Researcher: The surface this nanobody covers is a loop and a neighbouring strand, bordered by helices, on a thioredoxin family protein from Gracilibacillus.

Target: MGQKHVSLYVSDNCEECEQIKEYIHNLDINFDVKNTTEDKRHLSELQEHDIYITPAVIIDDYYQIIGFNKDKINRILNV

Starting nanobody: DVQLQASGGGSVQAGGSLRLSCVASQNISSIYGLGWYRQVPGSQRERVALIAGGLIIYAGSVEGRFTISRDNAKNSIYLQMNNLKPEDSAVYYCRALSDRVYWGQGTQVTVSS

Predicted complex (target, then binder):
Amino acid sequence: MGQKHVSLYVSDNCEECEQIKEYIHNLDINFDVKNTTEDKRHLSELQEHDIYITPAVIIDDYYQIIGFNKDKINRILNV
Amino acid sequence: DVQLQASGGGSVQAGGSLRLSCVASQNISSIYGLGWYRQVPGSQRERVALIAGGLIIYAGSVEGRFTISRDNAKNSIYLQMNNLKPEDSAVYYCRALSDRVYWGQGTQVTVSS
Repeated sequence: MGQKHVSLYVSDNCEECEQIKEYIHNLDINFDVKNTTEDKRHLSELQEHDIYITPAVIIDDYYQIIGFNKDKINRILNV
Repeated sequence: DVQLQASGGGSVQAGGSLRLSCVASQNISSIYGLGWYRQVPGSQRERVALIAGGLIIYAGSVEGRFTISRDNAKNSIYLQMNNLKPEDSAVYYCRALSDRVYWGQGTQVTVSS
């Protein structure tokens, strides 16, 4: 039962963040939601990956999806 | 996969200029992050200049002297390096941040006093 570590970074007042959260939730996969407005450590984590926008998805500390991109989500998560 | 080919390194006297070029195998208009890093032997690679979305970031040590730019038609990014100093001597690498991180081969820059 190999599980990918999927982390979704979001911010408050972000319509695209709510859309991607709902999309990934409906894929029935485990993922963590990291709100960068509620906890600035999450913002720092994202910026250490040289990513300065939300939403963003980091998978196994190796792949990233920047913005809400359904094609990339489907390809990288094999859905 | 993104393949990156860096060029334009060389030897120059302090105060001189060089322009580095990096050609990507894919359309760079769809790549979120494009940048230049450098490495001195025995040290970690350090970020020199980065274009990330609409944001441009420079290392403090090069700000005002170096300019990163892109040419989407040529699938290239550039680093214009002016007023070069001996401490700018390093191997320079271009980097693409896409679905994952991709690195080009290094190009040596040597600045003599």

How do they meet?

Modeller: Every structure and outcome here is computed, and nothing is measured. Numbering runs sequentially along each chain, with no antibody scheme. In the target's loop, D50 forms salt bridges with the binder's R47 and R95, while Y52 lies against CDR2. The binder's CDR1 reaches a hydrophobic patch, and its CDR3 follows the target's strand from Y62 to Q64. Each round is compared with the incumbent, the best design so far.

Researcher: Should I expect L55→W + D99→R + R100→Y to leave binding intact, or change it?

Modeller: Change it, much for the worse, by prediction. Originally, binder L55 rests on target Y52, binder D99 pairs backbones with target Q64, and binder R100 hydrogen-bonds to target Y62. The variant has no reliable placement, and the blame cannot be divided among its substitutions.

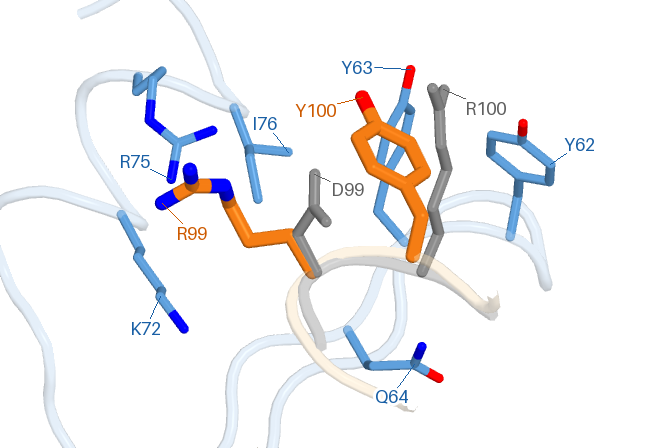
D99→R and R100→Y are overlaid on the earlier pose near target Y62, Y63 and Q64, with old side chains gray, new ones orange and target residues blue. Throughout, dashed lines are the polar contacts of just the one model drawn; the discussion ignores those that don't recur across predictions.

Researcher: Give me a call on L50→S + L55→F + L97→Y: keep, cut, or indifferent?

Modeller: Cut; predicted binding worsens sharply. These binder leucines cover target D50, Y52 and Q64, and without them no convincing complex emerges. Shrinking one while enlarging the others may spoil the fit, but this round isolates none.

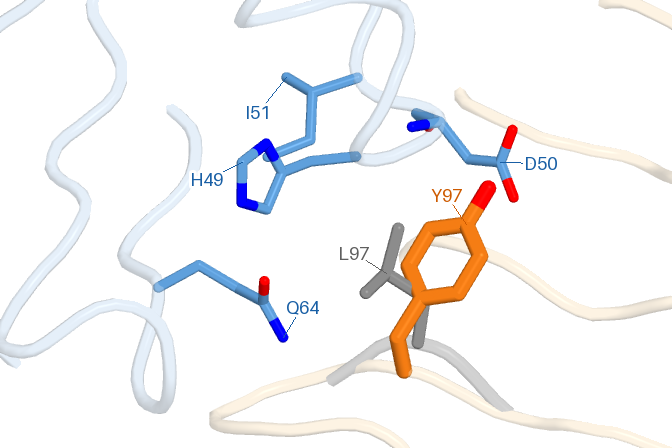
L97→Y is overlaid on the earlier pose beside target H49, D50, I51 and Q64.

Researcher: Choose one label for R100→Y alone: beneficial, detrimental, or neutral.

Modeller: Detrimental, as modelled. The CDR3 arginine lies against target Y62 and Y63 and hydrogen-bonds to Y62. Tyrosine preserves the packing but loses the bond, suggesting that the polar contact adds something beyond covering those rings.

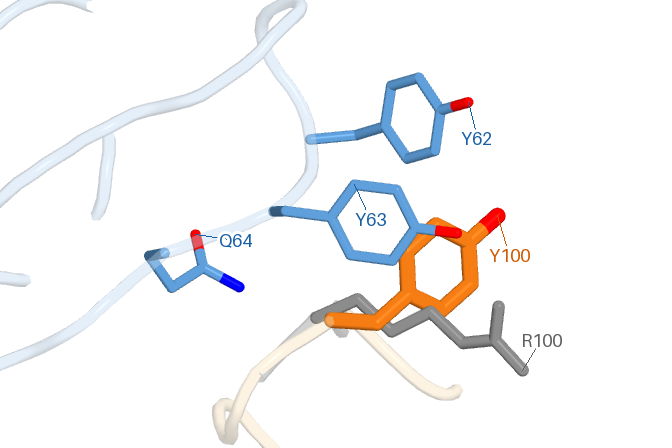
R100→Y appears with target Y62, Y63 and Q64.

Researcher: If I57→K were made, would binding suffer?

Modeller: No, it is expected to hold about steady. Either side chain at this CDR2 position leans on target Y52, which binder L50 now touches too. Lysine's hydrocarbon stem can probably stand in for isoleucine against the ring. With no clear gain, the starting design remains the incumbent.

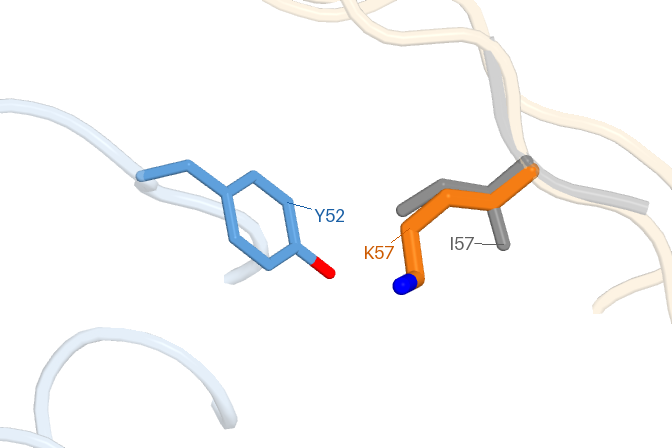
I57→K is shown beside target Y52.

Researcher: Does L97→Y alone strengthen or weaken the complex?

Modeller: It greatly weakens the predicted complex. This CDR3 leucine sits against target D50 and Q64, between loop and strand. With tyrosine, the binder's position becomes uncertain, plausibly because a long, rigid ring does not fit that space.

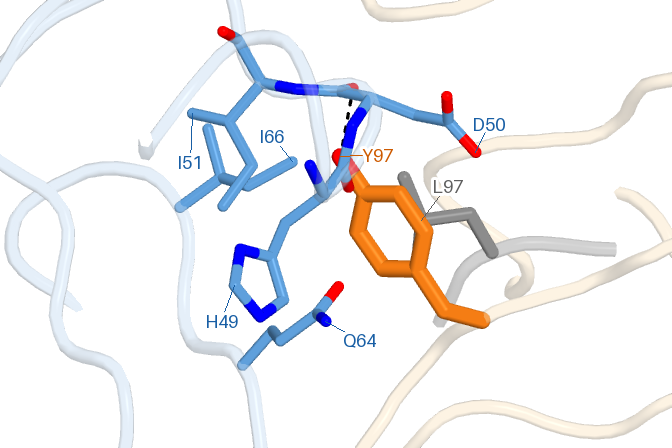
L97→Y is drawn among target H49, D50, I51, Q64 and I66.

Researcher: Should I expect Y32→K to preserve binding, or change it?

Modeller: Change it, with a large predicted loss. The CDR1 tyrosine nestles against target I51, I53 and I66 and hydrogen-bonds to the backbone of target Y52. Lysine yields no dependable arrangement. It removes the broad ring and brings a charge to a hydrophobic patch, both likely costly.

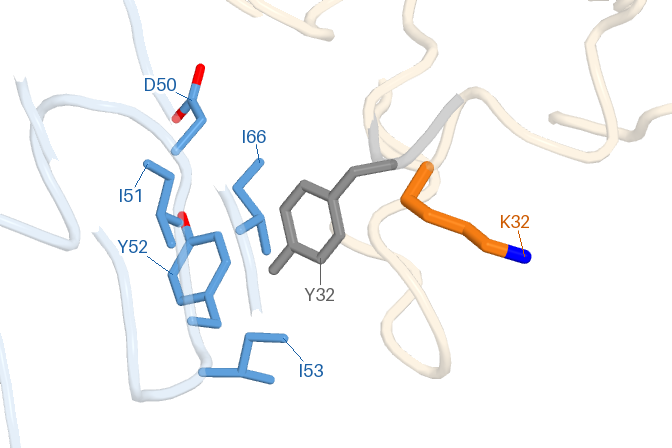
Y32→K is overlaid on the earlier pose near target I51, Y52, I53 and I66.

Researcher: Your call on D99→N: keep, cut, or indifferent?

Modeller: Cut; computed binding falls steeply, and the binder cannot be placed with confidence. This CDR3 aspartate bonds to target Q64 backbone to backbone, which asparagine could also do, so that contact does not explain the loss. The negative charge may matter, perhaps through attraction to nearby target R75.

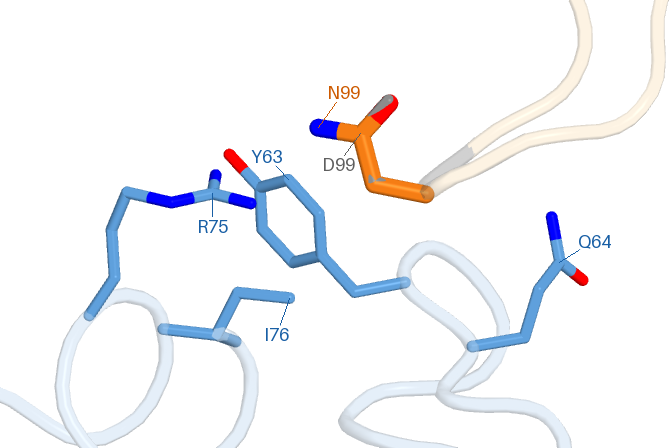
D99→N is overlaid on the earlier pose with target Y63, Q64, R75 and I76.

Researcher: Which label fits L55→Y: beneficial, detrimental, or neutral?

Modeller: Strongly detrimental in the prediction. The CDR2 leucine touches target Y52, whereas the tyrosine variant has no well-defined binding mode. Aromatic rings can stack, but the geometry here may not allow it. The earlier tryptophan and phenylalanine variants fit that reading, though both carry other substitutions.

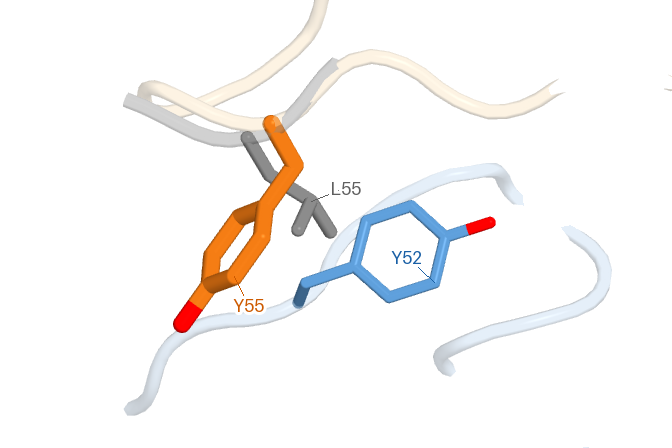
L55→Y appears next to target Y52.

Researcher: If L50→P were made, would binding suffer?

Modeller: Yes, predicted binding would suffer badly. Binder L50, at the start of CDR2, rests against target D50, and no trustworthy pose remains with proline. Proline restricts the backbone and lacks an amide hydrogen, so it may distort this part of the binding face.

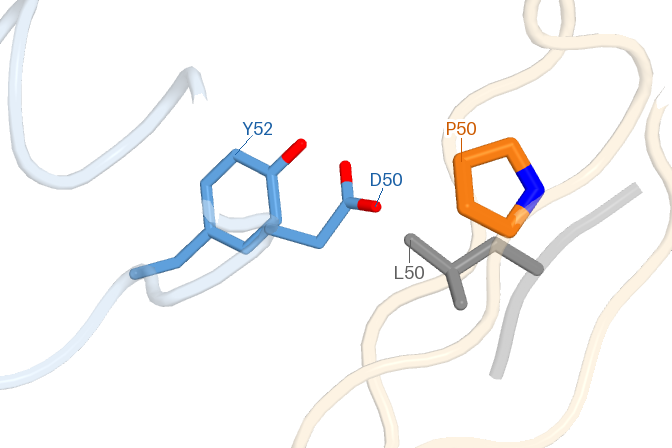
L50→P is shown with target D50 and Y52.

Researcher: Does S98→W strengthen or weaken the complex?

Modeller: Strengthens it, as modelled, making this the new incumbent. The CDR3 serine only grazes target Q64, while tryptophan makes a backbone hydrogen bond with target K72. Binder R95 also gains a bond to the backbone of target H49, and binder L97 trades target D50 for I66. I infer that CDR3 settles differently, giving that leucine a more hydrophobic partner.

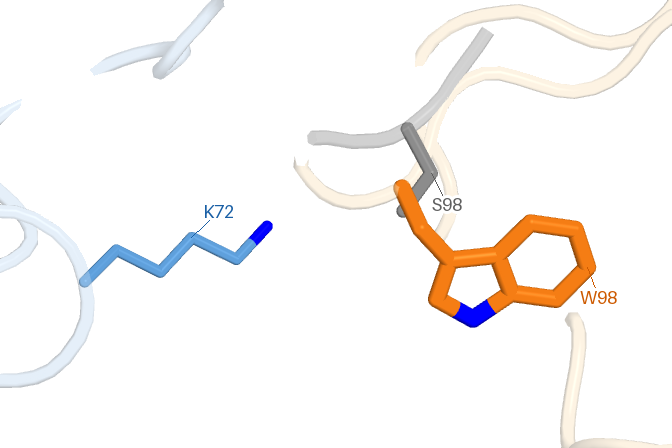
S98→W is drawn beside target K72.

Researcher: Should I expect I31→F + L55→K + I57→L to leave binding intact, or change it?

Modeller: Change it, for the better by prediction, and all three carry forward. Binder position 31, in CDR1, has no persistent target contact before or after. In CDR2, leucine maintains isoleucine's packing on target Y52, while K55 merely brushes that ring. Binder W98 now also lies against target K72 and R75. That might contribute, but no single substitution can take the credit.

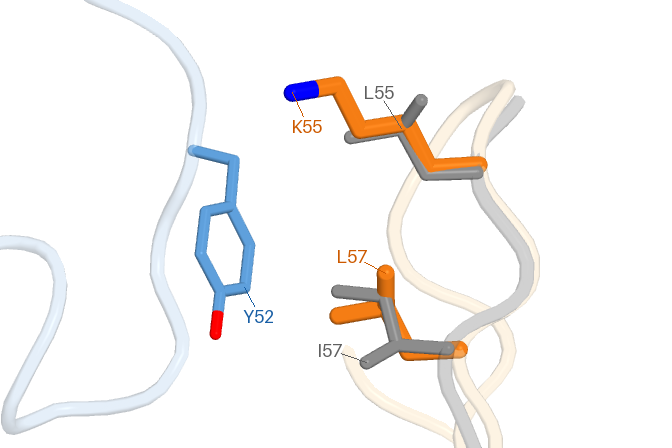
I57→L and L55→K appear with target Y52.

Researcher: Give me a call on G54→A: keep, cut, or indifferent?

Modeller: Keep; computed binding improves, and this becomes the incumbent. Neither residue at this CDR2 position holds a contact with the target, but neighbouring binder K55 now settles onto target Y52. Alanine permits fewer backbone shapes than glycine, so it may steady the loop in a useful conformation.

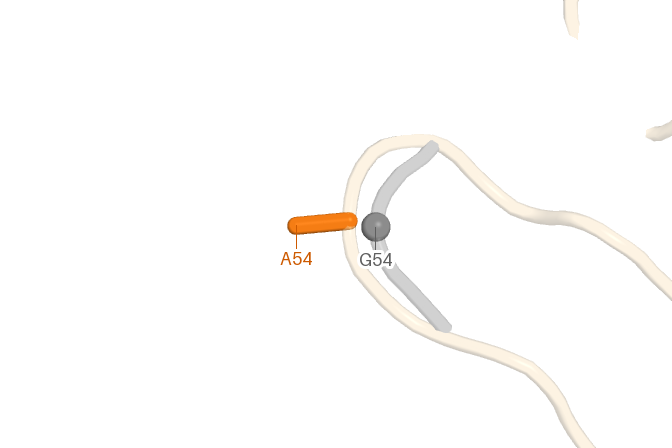
G54→A is shown with no target residue close enough to draw.

Researcher: Choose one label for L97→V: beneficial, detrimental, or neutral.

Modeller: Detrimental, the prediction says. In the incumbent, the leucine spans target I51, Q64 and I66. Valine scarcely reaches Q64, and binder K55 loses its packing on target Y52. Valine is still hydrophobic but apparently too short to bridge loop and strand.

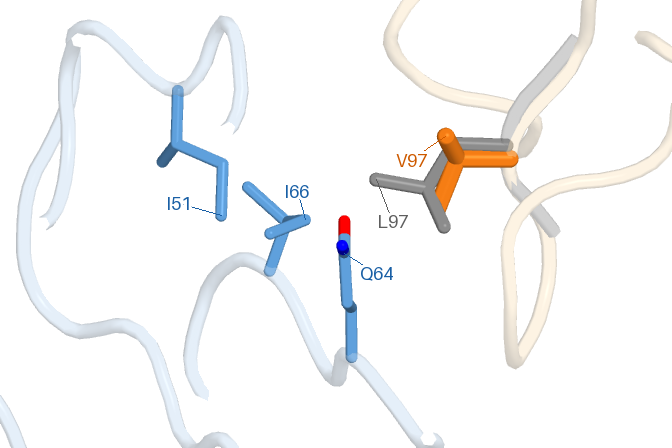
L97→V is drawn with target I51, Q64 and I66.

Researcher: If Y32→F + K55→R + R100→Y were made, would binding suffer?

Modeller: Yes, modelled binding would suffer severely, with no credible docking left. Phenylalanine lacks the hydroxyl that likely bonds to the backbone of target Y52, and arginine brings a bulkier tip to that residue's ring. R100→Y alone already loses the bond to target Y62 in the starting design. Their separate shares here are unknown.

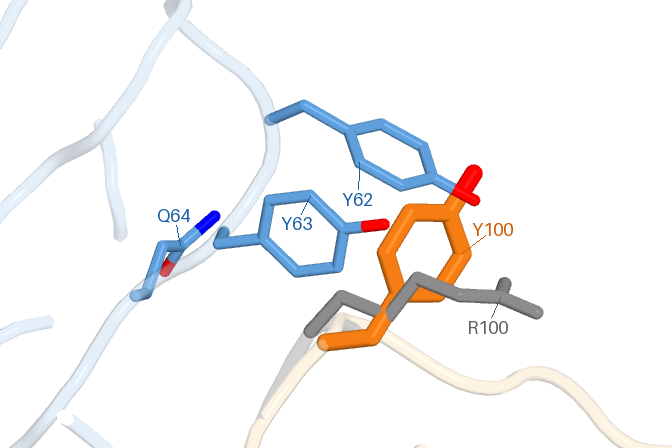
R100→Y is overlaid on the earlier pose beside target Y62, Y63 and Q64.

Researcher: Does Y32→N strengthen or weaken the complex?

Modeller: Weakens it greatly, as computed. Asparagine still touches target I66 but gives up target I51, I53 and the bond to Y52's backbone. Binder A52 and K55 also come away from target Y52, and binder R100 from target Y63. The tyrosine seems to help seat the wider interface, which a small polar residue cannot manage.

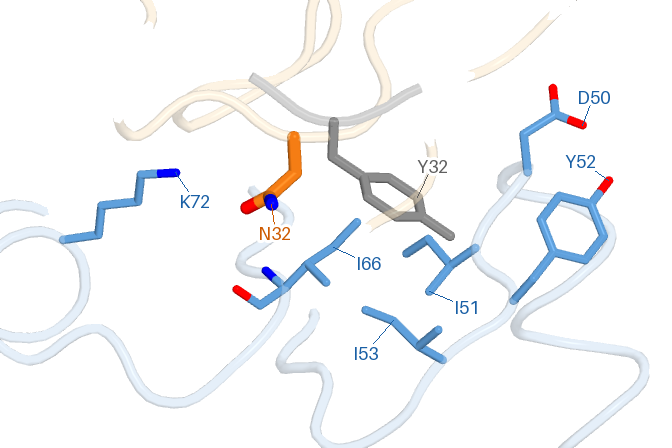
Y32→N appears among target D50, I51, Y52, I53, I66 and K72.

Researcher: Should I expect W98→L to leave binding intact, or change it?

Modeller: Change it, for the worse, by prediction. Leucine retains the backbone hydrogen bond with target K72 but loses the packing against it. That suggests tryptophan's broad ring contributes in its own right, probably by covering the lysine's hydrocarbon stem.

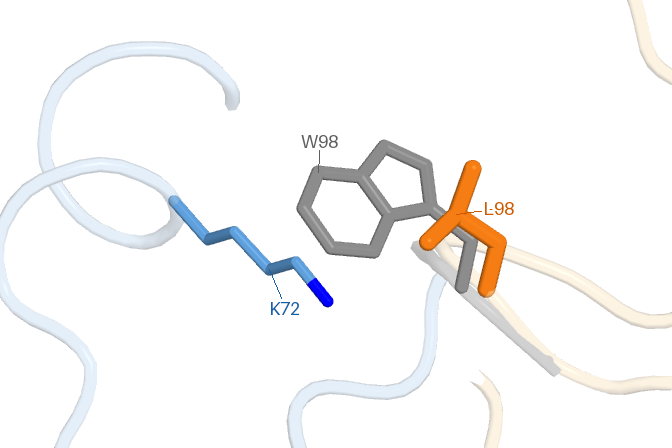
W98→L is shown next to target K72.

Researcher: Your call on L97→S: keep, cut, or indifferent?

Modeller: Cut; predicted binding worsens drastically. Serine hydrogen-bonds to target Q64 but surrenders leucine's packing against target I51, Q64 and I66. A bond that must compete with water appears to be poor compensation for that hydrophobic cover.

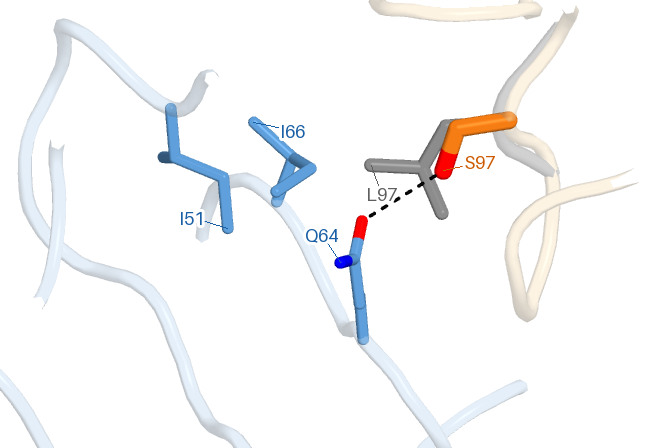
L97→S is drawn beside target I51, Q64 and I66.

Researcher: Which design is best overall?

Modeller: The one carrying I31→F + G54→A + L55→K + I57→L + S98→W. It is predicted to bind far better than the start, and its interface is modelled with confidence.

Final nanobody: DVQLQASGGGSVQAGGSLRLSCVASQNISSFYGLGWYRQVPGSQRERVALIAGAKILYAGSVEGRFTISRDNAKNSIYLQMNNLKPEDSAVYYCRALWDRVYWGQGTQVTVSS

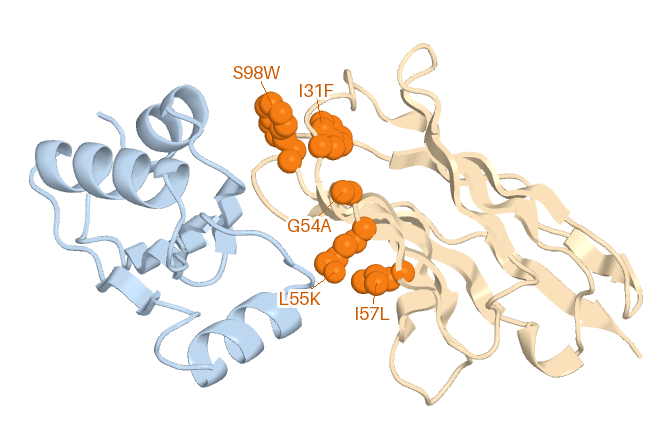
The whole final complex shows the target in pale blue and the binder in pale orange, with side chains that differ from the start as orange spheres.

Researcher: What does this target want from a binder?

Modeller: The predictions favor well-fitted cover for its isoleucine patch. That means tyrosine at binder position 32, combining a ring with a hydrogen bond, and leucine at 97, reaching from loop to strand. Further along CDR3, they favor tryptophan at 98 against target K72, aspartate at 99 alongside target Q64, and arginine at 100 bonding to target Y62.

Target D50 is met by binder L50 and the polar framework residues Y37 and R47, though that framework pair is never varied. Target Y52 is covered by non-aromatic side chains at binder positions 52, 55 and 57, with some latitude at 57 and apparently indirect help from alanine at 54.

In the binder, the predictions argue against lysine or asparagine at 32, proline at 50, tyrosine at 55 or 100, leucine at 98 and asparagine at 99. At 97, they disfavor both the shorter valine and serine and the bulkier tyrosine, pointing to a hydrophobic side chain of leucine's size.